# Side-chain edits in a minibinder against a DNA polymerase V subunit

The target is the autoproteolytic subunit of the error-prone translesion DNA polymerase V from Methylophilus. Its site is built largely from strands, with neighbouring loops and helical segments, and mixes aliphatic and aromatic side chains with several charged ones.

Target sequence: MQHVIPICQQPSVVLIPFFEGKVRAGQSRFASAAQDYEMKALDLNELLITDPPATFIVQVAKEADSMIDAGIFPGSKLIVNKALGPKAKSSNIVIAIVDGEFVVKRLYKRLKVVRLLSENKAKAYPPIEFSEGQELVIWGVVQHVIHSFD

The starting minibinder, 93 residues long: GSRHRLKKRLIVILPESDKETLLSFLAGGPTVRMSFDFDIDESEESIRERFFAEARRRVPGSSDANLERAADLIAELAQELAKSVRNKLAINQ

Structure prediction before any mutation:
């Protein structure tokens, strides 16, 4: 089963201090070094969403464990750029449509060989092979994974 | 025939209202979980209209603009899924 969470049309601004530390030689104390840090505001929408009209959030189903060794767990949220699907490159993690189902896999694409690879060392998930004449539908490219602990 | 078995189901999670931010959404903020069935032969426009109507009933805190965006996405996804199923059936004939 697939989970689709549409992105909010009104981006929120969350200002997160980001410190770029500078360390000076000499008699600096720890408190003084912390005061030397440069603060930068972060907007999570700008950081995570580079192409808002093409960006969607997809939740990984509870049964979907084929990509655990890529850091994608059941319940993870994926930030996906749909516009990158047709341009997907080898080693991208993609959302693809195979036999009427959405799958999350690593794309292998070299010369004329195209495969969708799973990443779970504890369970055997065979590669999905594509023969000449078979269409591979890549719906989007996964840009970020976010996993929350509850 | 076999067409009576040609339905697909999507589980769609929508934010409970337009007040939900990206951060609250990713952190598990309040949502509405919808089960949405469609026929693989159903038109994109029919899917869009049925989804919007159901989502509007289920998520009164969401604006029509947000629900229209969700309906566009679901209709497009459903059509891509349906096309994949139809292509598989044509090959197997």
């Amino acid at each position: 089963m697939q989970h689709v969470i549409p992105i909010c049309q009104q981006p929120s601004v969350v200002l997160i201090p980001f410190f770029e530390g500078k360390v000076r030689a000499g008699q600096s104390r720890f408190a003084s070094a912390a005061q030397d840090y440069e603060m930068k505001a972060l907007d999570l929408n700008e950081l995570l969403i580079t192409d808002p009209p093409a960006t969607f959030i997809v939740q990984v189903a509870k049964e979907a464990d084929s990509m655990i060794d890529a850091g994608i767990f059941p319940g993870s949220k994926l930030i996906v750029n749909k516009a990158l699907g047709p341009k997907a490159k080898s080693s991208n993690i993609v959302i693809a449509i195979v036999d009427g189902e959405f799958v999350v896999k690593r794309l292998y694409k070299r010369l004329k060989v195209v495969r969708l690879l799973s990443e779970n060392k504890a369970k055997a998930y065979p590669p999905i092979e594509f023969s000449e004449g078979q269409e591979l539908v890549i719906w989007g490219v996964v840009q970020h994974v976010i996993h929350s602990f509850d | 025939g076999s067409r009576h078995r040609l339905k697909k189901r999507l589980i769609v999670i929508l934010p409970e209202s337009d007040k939900e931010t990206l951060l609250s959404f990713l952190a598990g903020g309040p949502t509405v979980r919808m089960s949405f069935d469609f026929d693989i032969d159903e038109s994109e426009e029919s899917i869009r209209e049925r989804f919007f109507a159901e989502a509007r009933r289920r998520v009164p805190g969401s604006s029509d603009a947000n629900l229209e965006r969700a309906a566009d996405l679901i209709a497009e996804l459903a059509q891509e899924l349906a096309k994949s199923v139809r292509n598989k059936l044509a090959i197997n004939q």

The binder meets the target with its first strand and its first and third helices. Each design is made from the current lead, the best so far, and compared with it. All structures and binding effects here are computed estimates that await experimental confirmation.

## The strands and the third helix

The first design makes the edit D37E, which is predicted to strengthen binding. Neither aspartate nor glutamate holds a steady target contact from this position on the binder's second strand. The pose shifts and binder Leu22 picks up target Ile49, but nothing at the edited site explains the gain. D37E is carried forward.

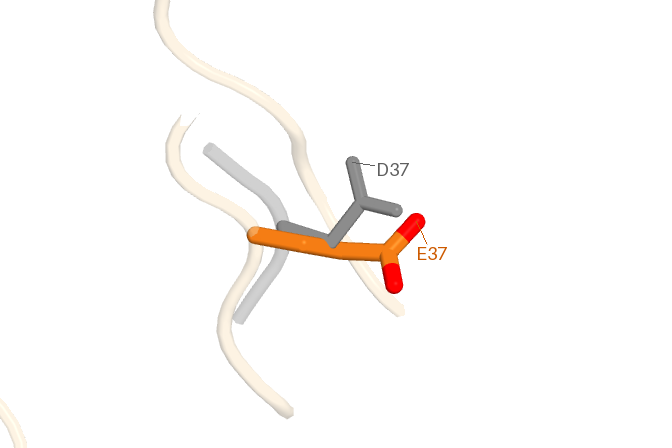
D37E, with the old side chain gray and the new one orange; target residues, blue in the close-ups, are too distant to appear here. Only one of the repeated predictions is pictured each time, with dashes for its possible hydrogen bonds; the text follows the consensus of the predictions, so the two can differ.

The next design pairs I11E with L77T, and predicted binding improves. Binder Ile11 lies against target His3 and forms backbone hydrogen bonds with Gln2 and Val4, whereas Glu11 rests on target Val14 and pairs with the backbone of Leu15. On the third helix, Thr77 keeps the leucine's contacts with target Phe102 and Trp139 and adds a hydrogen bond to the tryptophan. In the shifted pose, binder Glu80 forms a salt bridge with target Lys82, and binder Leu22 trades target Asn45 and Ile49 for Leu44.

Threonine, with a methyl and a hydroxyl, plausibly suits an aromatic patch that also offers a polar partner, though the credit cannot be divided between the edits. Both join the current lead.

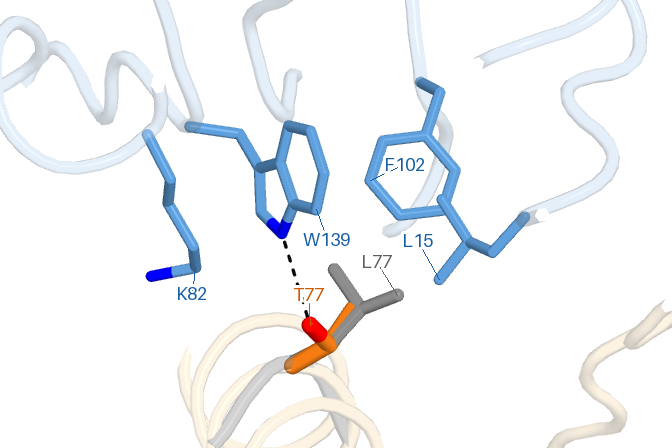
L77T beside target Leu15, Lys82, Phe102 and Trp139, with the old binder laid onto the new pose.

With K8R and S84K, the binder loses a great deal of modelled affinity. In the current lead, binder Lys8 forms a salt bridge with target Glu101 and a hydrogen bond to the backbone of Gly100, while binder Ser84 bonds to the backbone of target Asp99 and Gly100. The edited binder cannot be placed reliably, so there are no new contacts to read. Both edits enlarge residues that hold the same target loop, and crowding there is a reasonable guess. Neither is kept.

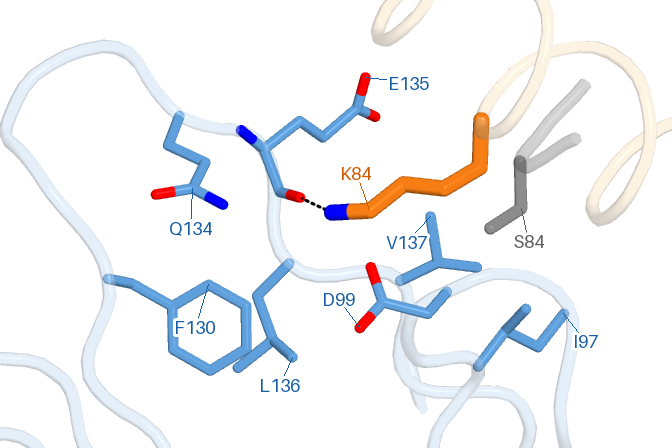
S84K with target Ile97, Asp99, Phe130 and the stretch from Gln134 to Val137.

Combining S24E with T77P is predicted to weaken binding severely. Position 24, on the binder's first helix, has no lasting target contact before or after. Pro77 still touches target Phe102 and Trp139, and reaches Lys82 as the pose moves, but the hydrogen bond to the tryptophan is gone. Proline also lacks the amide hydrogen that a helix relies on, which makes it the likelier culprit, although this pair cannot establish that. Both edits are dropped.

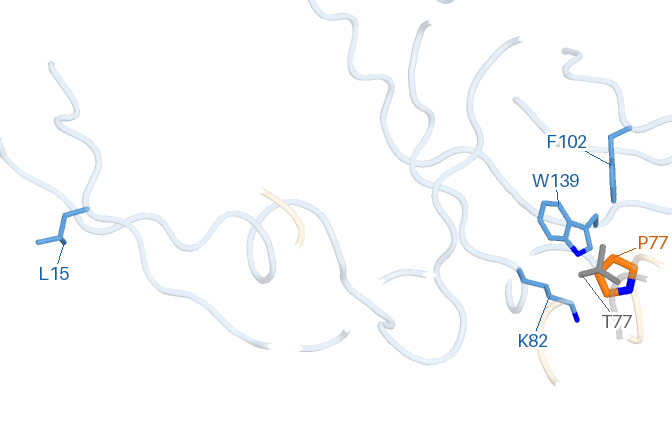
T77P, made alongside S24E, with target Leu15, Lys82, Phe102 and Trp139.

The edits in the next design are T77N and V85A, and computed binding worsens sharply. Asn77 keeps both a hydrogen bond and packing with target Trp139 but gives up Phe102. Binder residue 85 only grazes target Gly100, whether valine or alanine. Among other rearrangements, binder Ser84 loses its bond to the backbone of target Asp99. I suspect that a hydrogen bond at 77 is insufficient without threonine's nonpolar surface, but V85A may share the blame. The current lead stands.

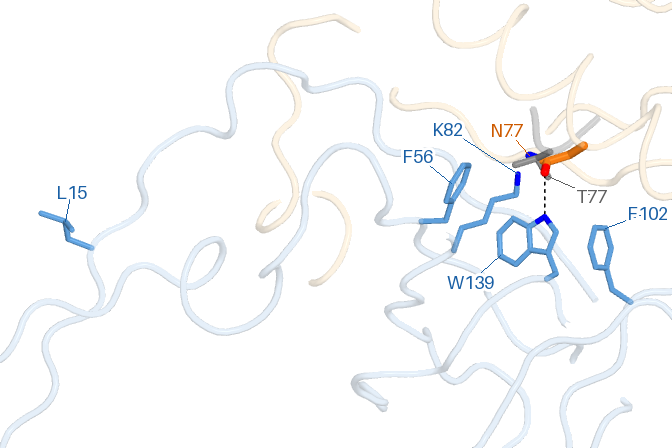
T77N among target Leu15, Phe56, Lys82, Phe102 and Trp139.

With L81V alone, the binder retains about the same modelled affinity. Like the leucine, Val81 sits against target Ile97 and Phe102, and it also meets Gly100. As the pose adjusts, binder Ser84 gains contact with target Ile97, while binder Lys8 loses its hydrogen bond to target Gly100. A smaller aliphatic residue apparently covers this patch adequately, but it brings no advantage, and Leu81 stays.

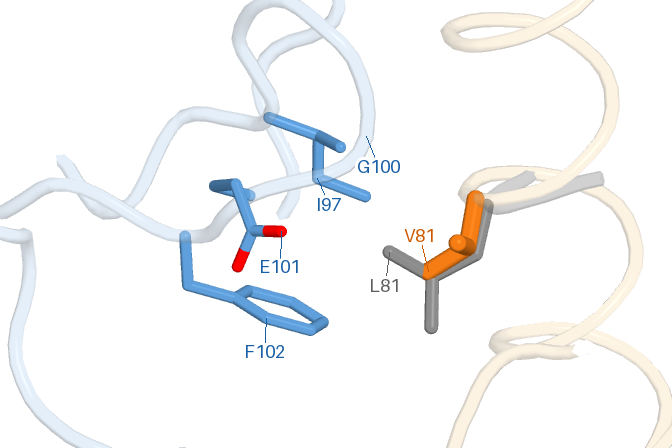
L81V facing target Ile97, Gly100, Glu101 and Phe102.

Together, I13D and K83R are predicted to leave binding essentially unchanged. Arg83 preserves the lysine's salt bridge with target Glu135. Binder Ile13 contacts target Val14 and Ile16 and pairs with the backbone of Leu15, whereas Asp13 lies against target Ile5. Its neighbours follow, with binder Glu11 engaging target His3 and Val4, and binder Leu14 meeting target Pro6. The first strand seems to have an alternative seat near the target's N-terminus, which may offset the loss of a hydrophobic side chain. Neither edit is adopted.

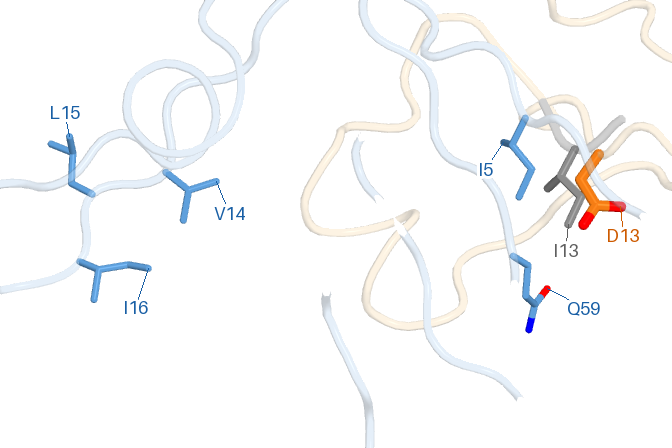
I13D with target Ile5, Val14, Leu15, Ile16 and Gln59.

## The surface around target Trp139 and Ile97

Here the edit is T77P by itself, and predicted binding worsens. Pro77 lies against target Leu15, Phe102 and Trp139 but cannot supply threonine's hydrogen bond. Binder Glu76 bonds to that tryptophan instead, while binder Glu80 loses its salt bridge with target Lys82 and binder Leu81 comes off target Ile97.

Proline is therefore unfavorable on its own, probably through both the missing hydroxyl and strain in the helix. The loss is smaller than with S24E included, so that edit may have had a cost too. Thr77 remains.

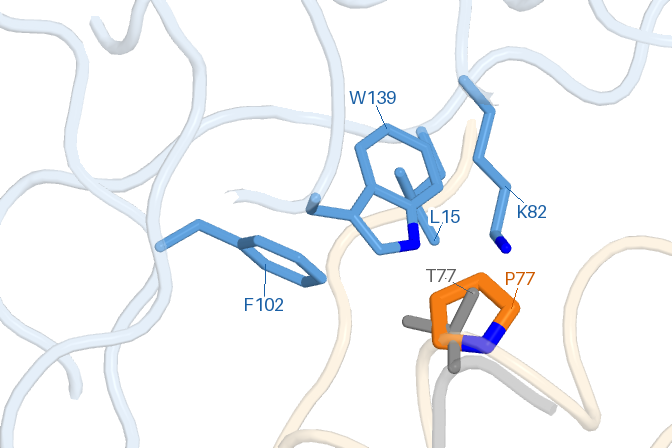
T77P as a single edit, beside target Leu15, Lys82, Phe102 and Trp139.

On making E80L, the binder gains modelled affinity. The salt bridge from binder Glu80 to target Lys82 disappears, and in a shifted pose Leu80 settles against target Ile97. An exposed ion pair often earns little, because both charges are already well solvated. Leucine can instead bury nonpolar surface next to binder Leu81, and it favors a helix as well, either of which could explain the gain. E80L becomes part of the current lead.

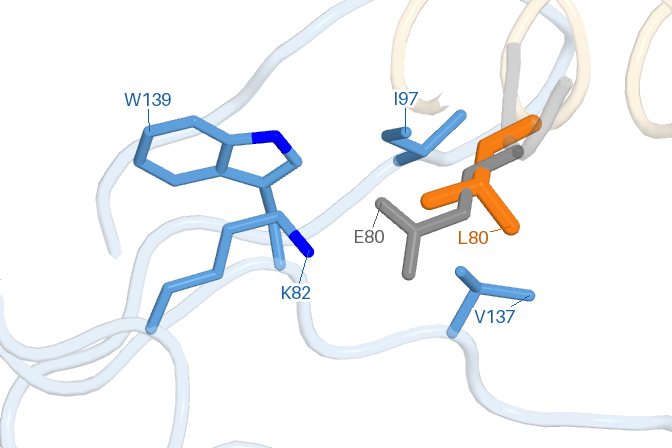
E80L among target Lys82, Ile97, Val137 and Trp139.

## The first strand and the flanks of the third helix

The pair K8L and P15F is predicted to weaken binding. Leu8 can form neither the lysine's salt bridge with target Glu101 nor its hydrogen bond to Gly100, and it merely brushes target Cys8. Binder Phe15 finds target Ile16 and Phe18, where the proline had no stable partner. The new packing seems not to repay the lost polar contacts, although the two edits are not tested separately. Both are set aside.

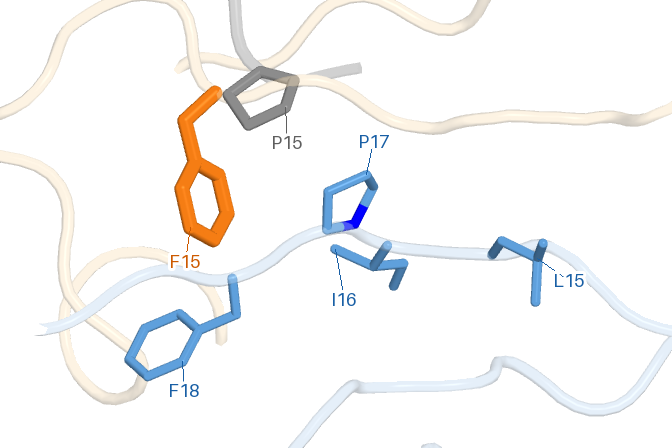
P15F alongside target Leu15, Ile16, Pro17 and Phe18.

Next come V85T and K88Y, and computed binding holds about level. Thr85 makes only glancing contact with target Gly100, as the valine does, and with target Ile7. Tyr88 leans on target Asp99 in place of the lysine. That contact is packing in both cases, with no salt bridge to lose, which may be why the charge seems dispensable. The current lead is unchanged.

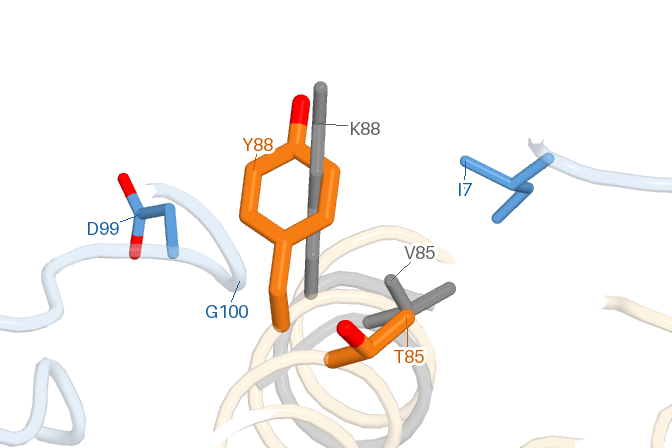
K88Y and V85T near target Ile7, Asp99 and Gly100.

With R9K, the binder keeps roughly its predicted affinity. Neither side chain engages the target steadily from this first-strand position, and the positive charge is conserved. Binder Leu81 adds a contact with target Glu101 to no evident benefit, so Arg9 stays.

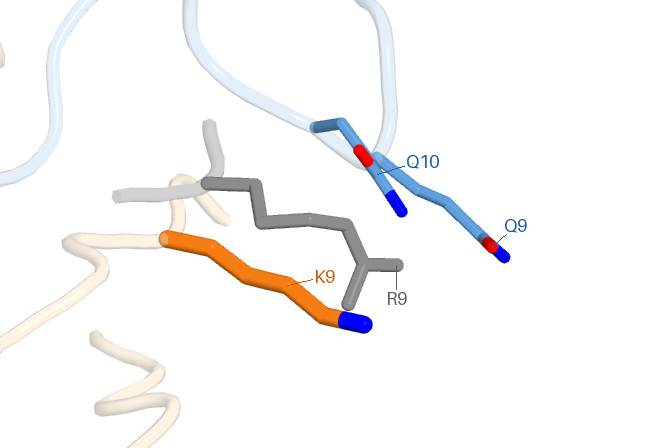
R9K with target Gln9 and Gln10.

N66R is expected to make little difference to binding. Binder Asn66, on the third helix, rests against target Phe19, while Arg66 finds no persistent partner. The contact with that ring appears to be worth little, and the edit is not taken up.

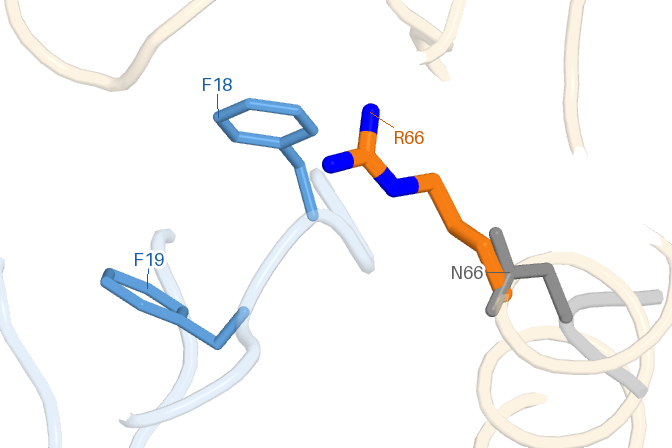
N66R near target Phe18 and Phe19.

At the same position the edit is now N66V, and predicted binding again holds. Val66 also lets go of target Phe19, while on the binder's first helix Leu22 gains target Ile57 and Leu26 gains target Lys77. Since a long cation and a small hydrophobe fare alike, position 66 is probably peripheral. The current lead keeps its asparagine.

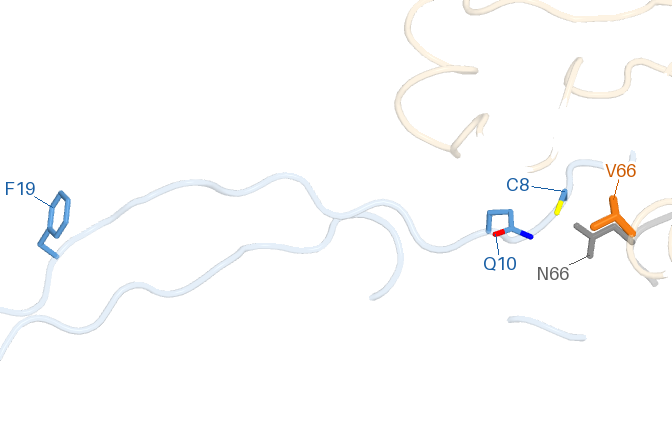
N66V with target Cys8, Gln10 and Phe19.

## The target loop at Asp99 and Gly100

With S84Q, the binder suffers a large loss of modelled affinity. Binder Ser84 hydrogen-bonds to the backbone of target Asp99 and Gly100. Gln84 keeps those partners, adds a bond to the backbone of target Ile97, and presses against Ile97 and Val98, so the contacts alone do not explain the loss. My reading is that serine fits the close approach of helix to loop, whereas a long, flexible amide must be ordered and stripped of water to sit there. Ser84 is retained.

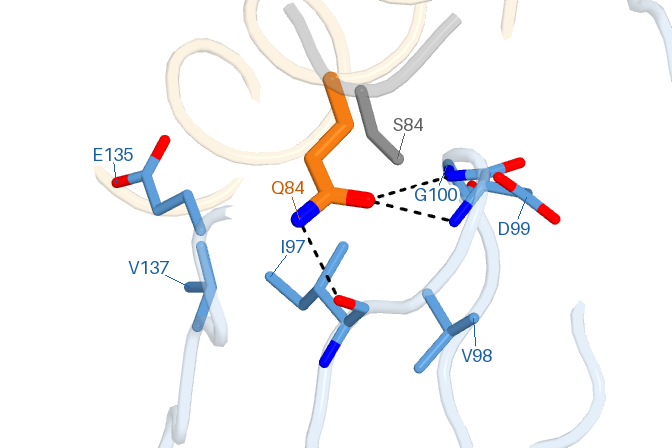
S84Q beside target Ile97, Val98, Asp99, Gly100, Glu135 and Val137.

L81I together with S84V is predicted to weaken binding. Ile81 touches target Ile97, Gly100 and Phe102, just as the tolerated Val81 does. Val84 contacts target Ile97 and Val137 but has no hydroxyl for the loop backbone. As the pose moves, binder Lys8 loses its bond to target Gly100, binder Lys88 leaves target Asp99, and binder Leu10 leaves target Phe102. S84V is the more probable cause, though it is not isolated, and neither edit is kept.

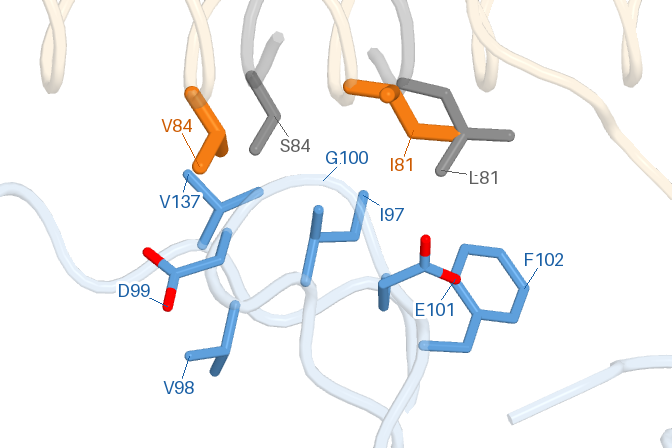
S84V and L81I with target Ile97 through Phe102, and Val137.

## What the target wants from a binder

The best design overall carries I11E, D37E, L77T and E80L, and it is predicted to bind far better than the starting sequence.

Its sequence: GSRHRLKKRLEVILPESDKETLLSFLAGGPTVRMSFEFDIDESEESIRERFFAEARRRVPGSSDANLERAADLIAETAQLLAKSVRNKLAINQ

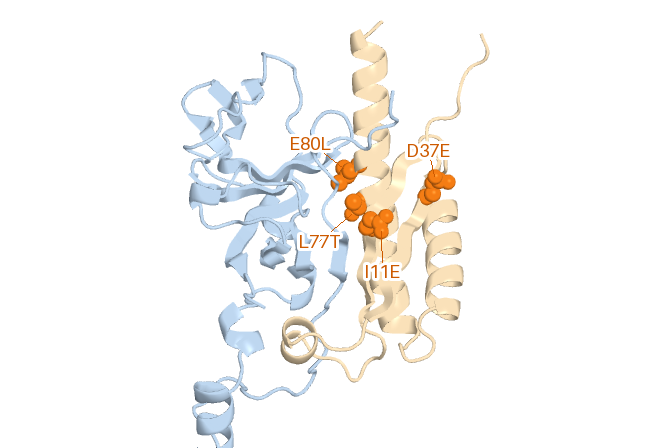
The whole final complex, with the target pale blue, the binder pale orange and the side chains that differ from the start as orange spheres.

The predictions favor a third helix that lays nonpolar side chains across target Ile97, Phe102 and Trp139. Leucine is preferred to glutamate at binder position 80, even at the cost of a salt bridge, and either leucine or valine serves at 81. At 77 the favored residue is threonine, which both packs and hydrogen-bonds, although its gain comes jointly with I11E.

At the target's Asp99 to Glu101 segment, the predictions favor a small hydrogen-bonding serine at binder position 84 and, on the evidence of paired edits only, lysine at 8. Around this core, binder Phe25, Leu26 and Leu73 supply hydrophobic packing that no edit tests, and binder Glu76 and Lys83 form salt bridges with target Lys82 and Glu135, respectively. The first strand pairs with the target backbone in more than one way, with binder Glu11 meeting target Val13 in the final model. Binder positions 9, 66 and 88 tolerate the replacements tried, and the benefit of Glu37 remains unexplained.

The predictions argue against proline at binder position 77 and glutamine at 84. Less certainly, they disfavor asparagine at 77, lysine or valine at 84, and giving up the polar contacts of Lys8. Near the target loop especially, how well a side chain fits appears to matter more than how many residues it touches.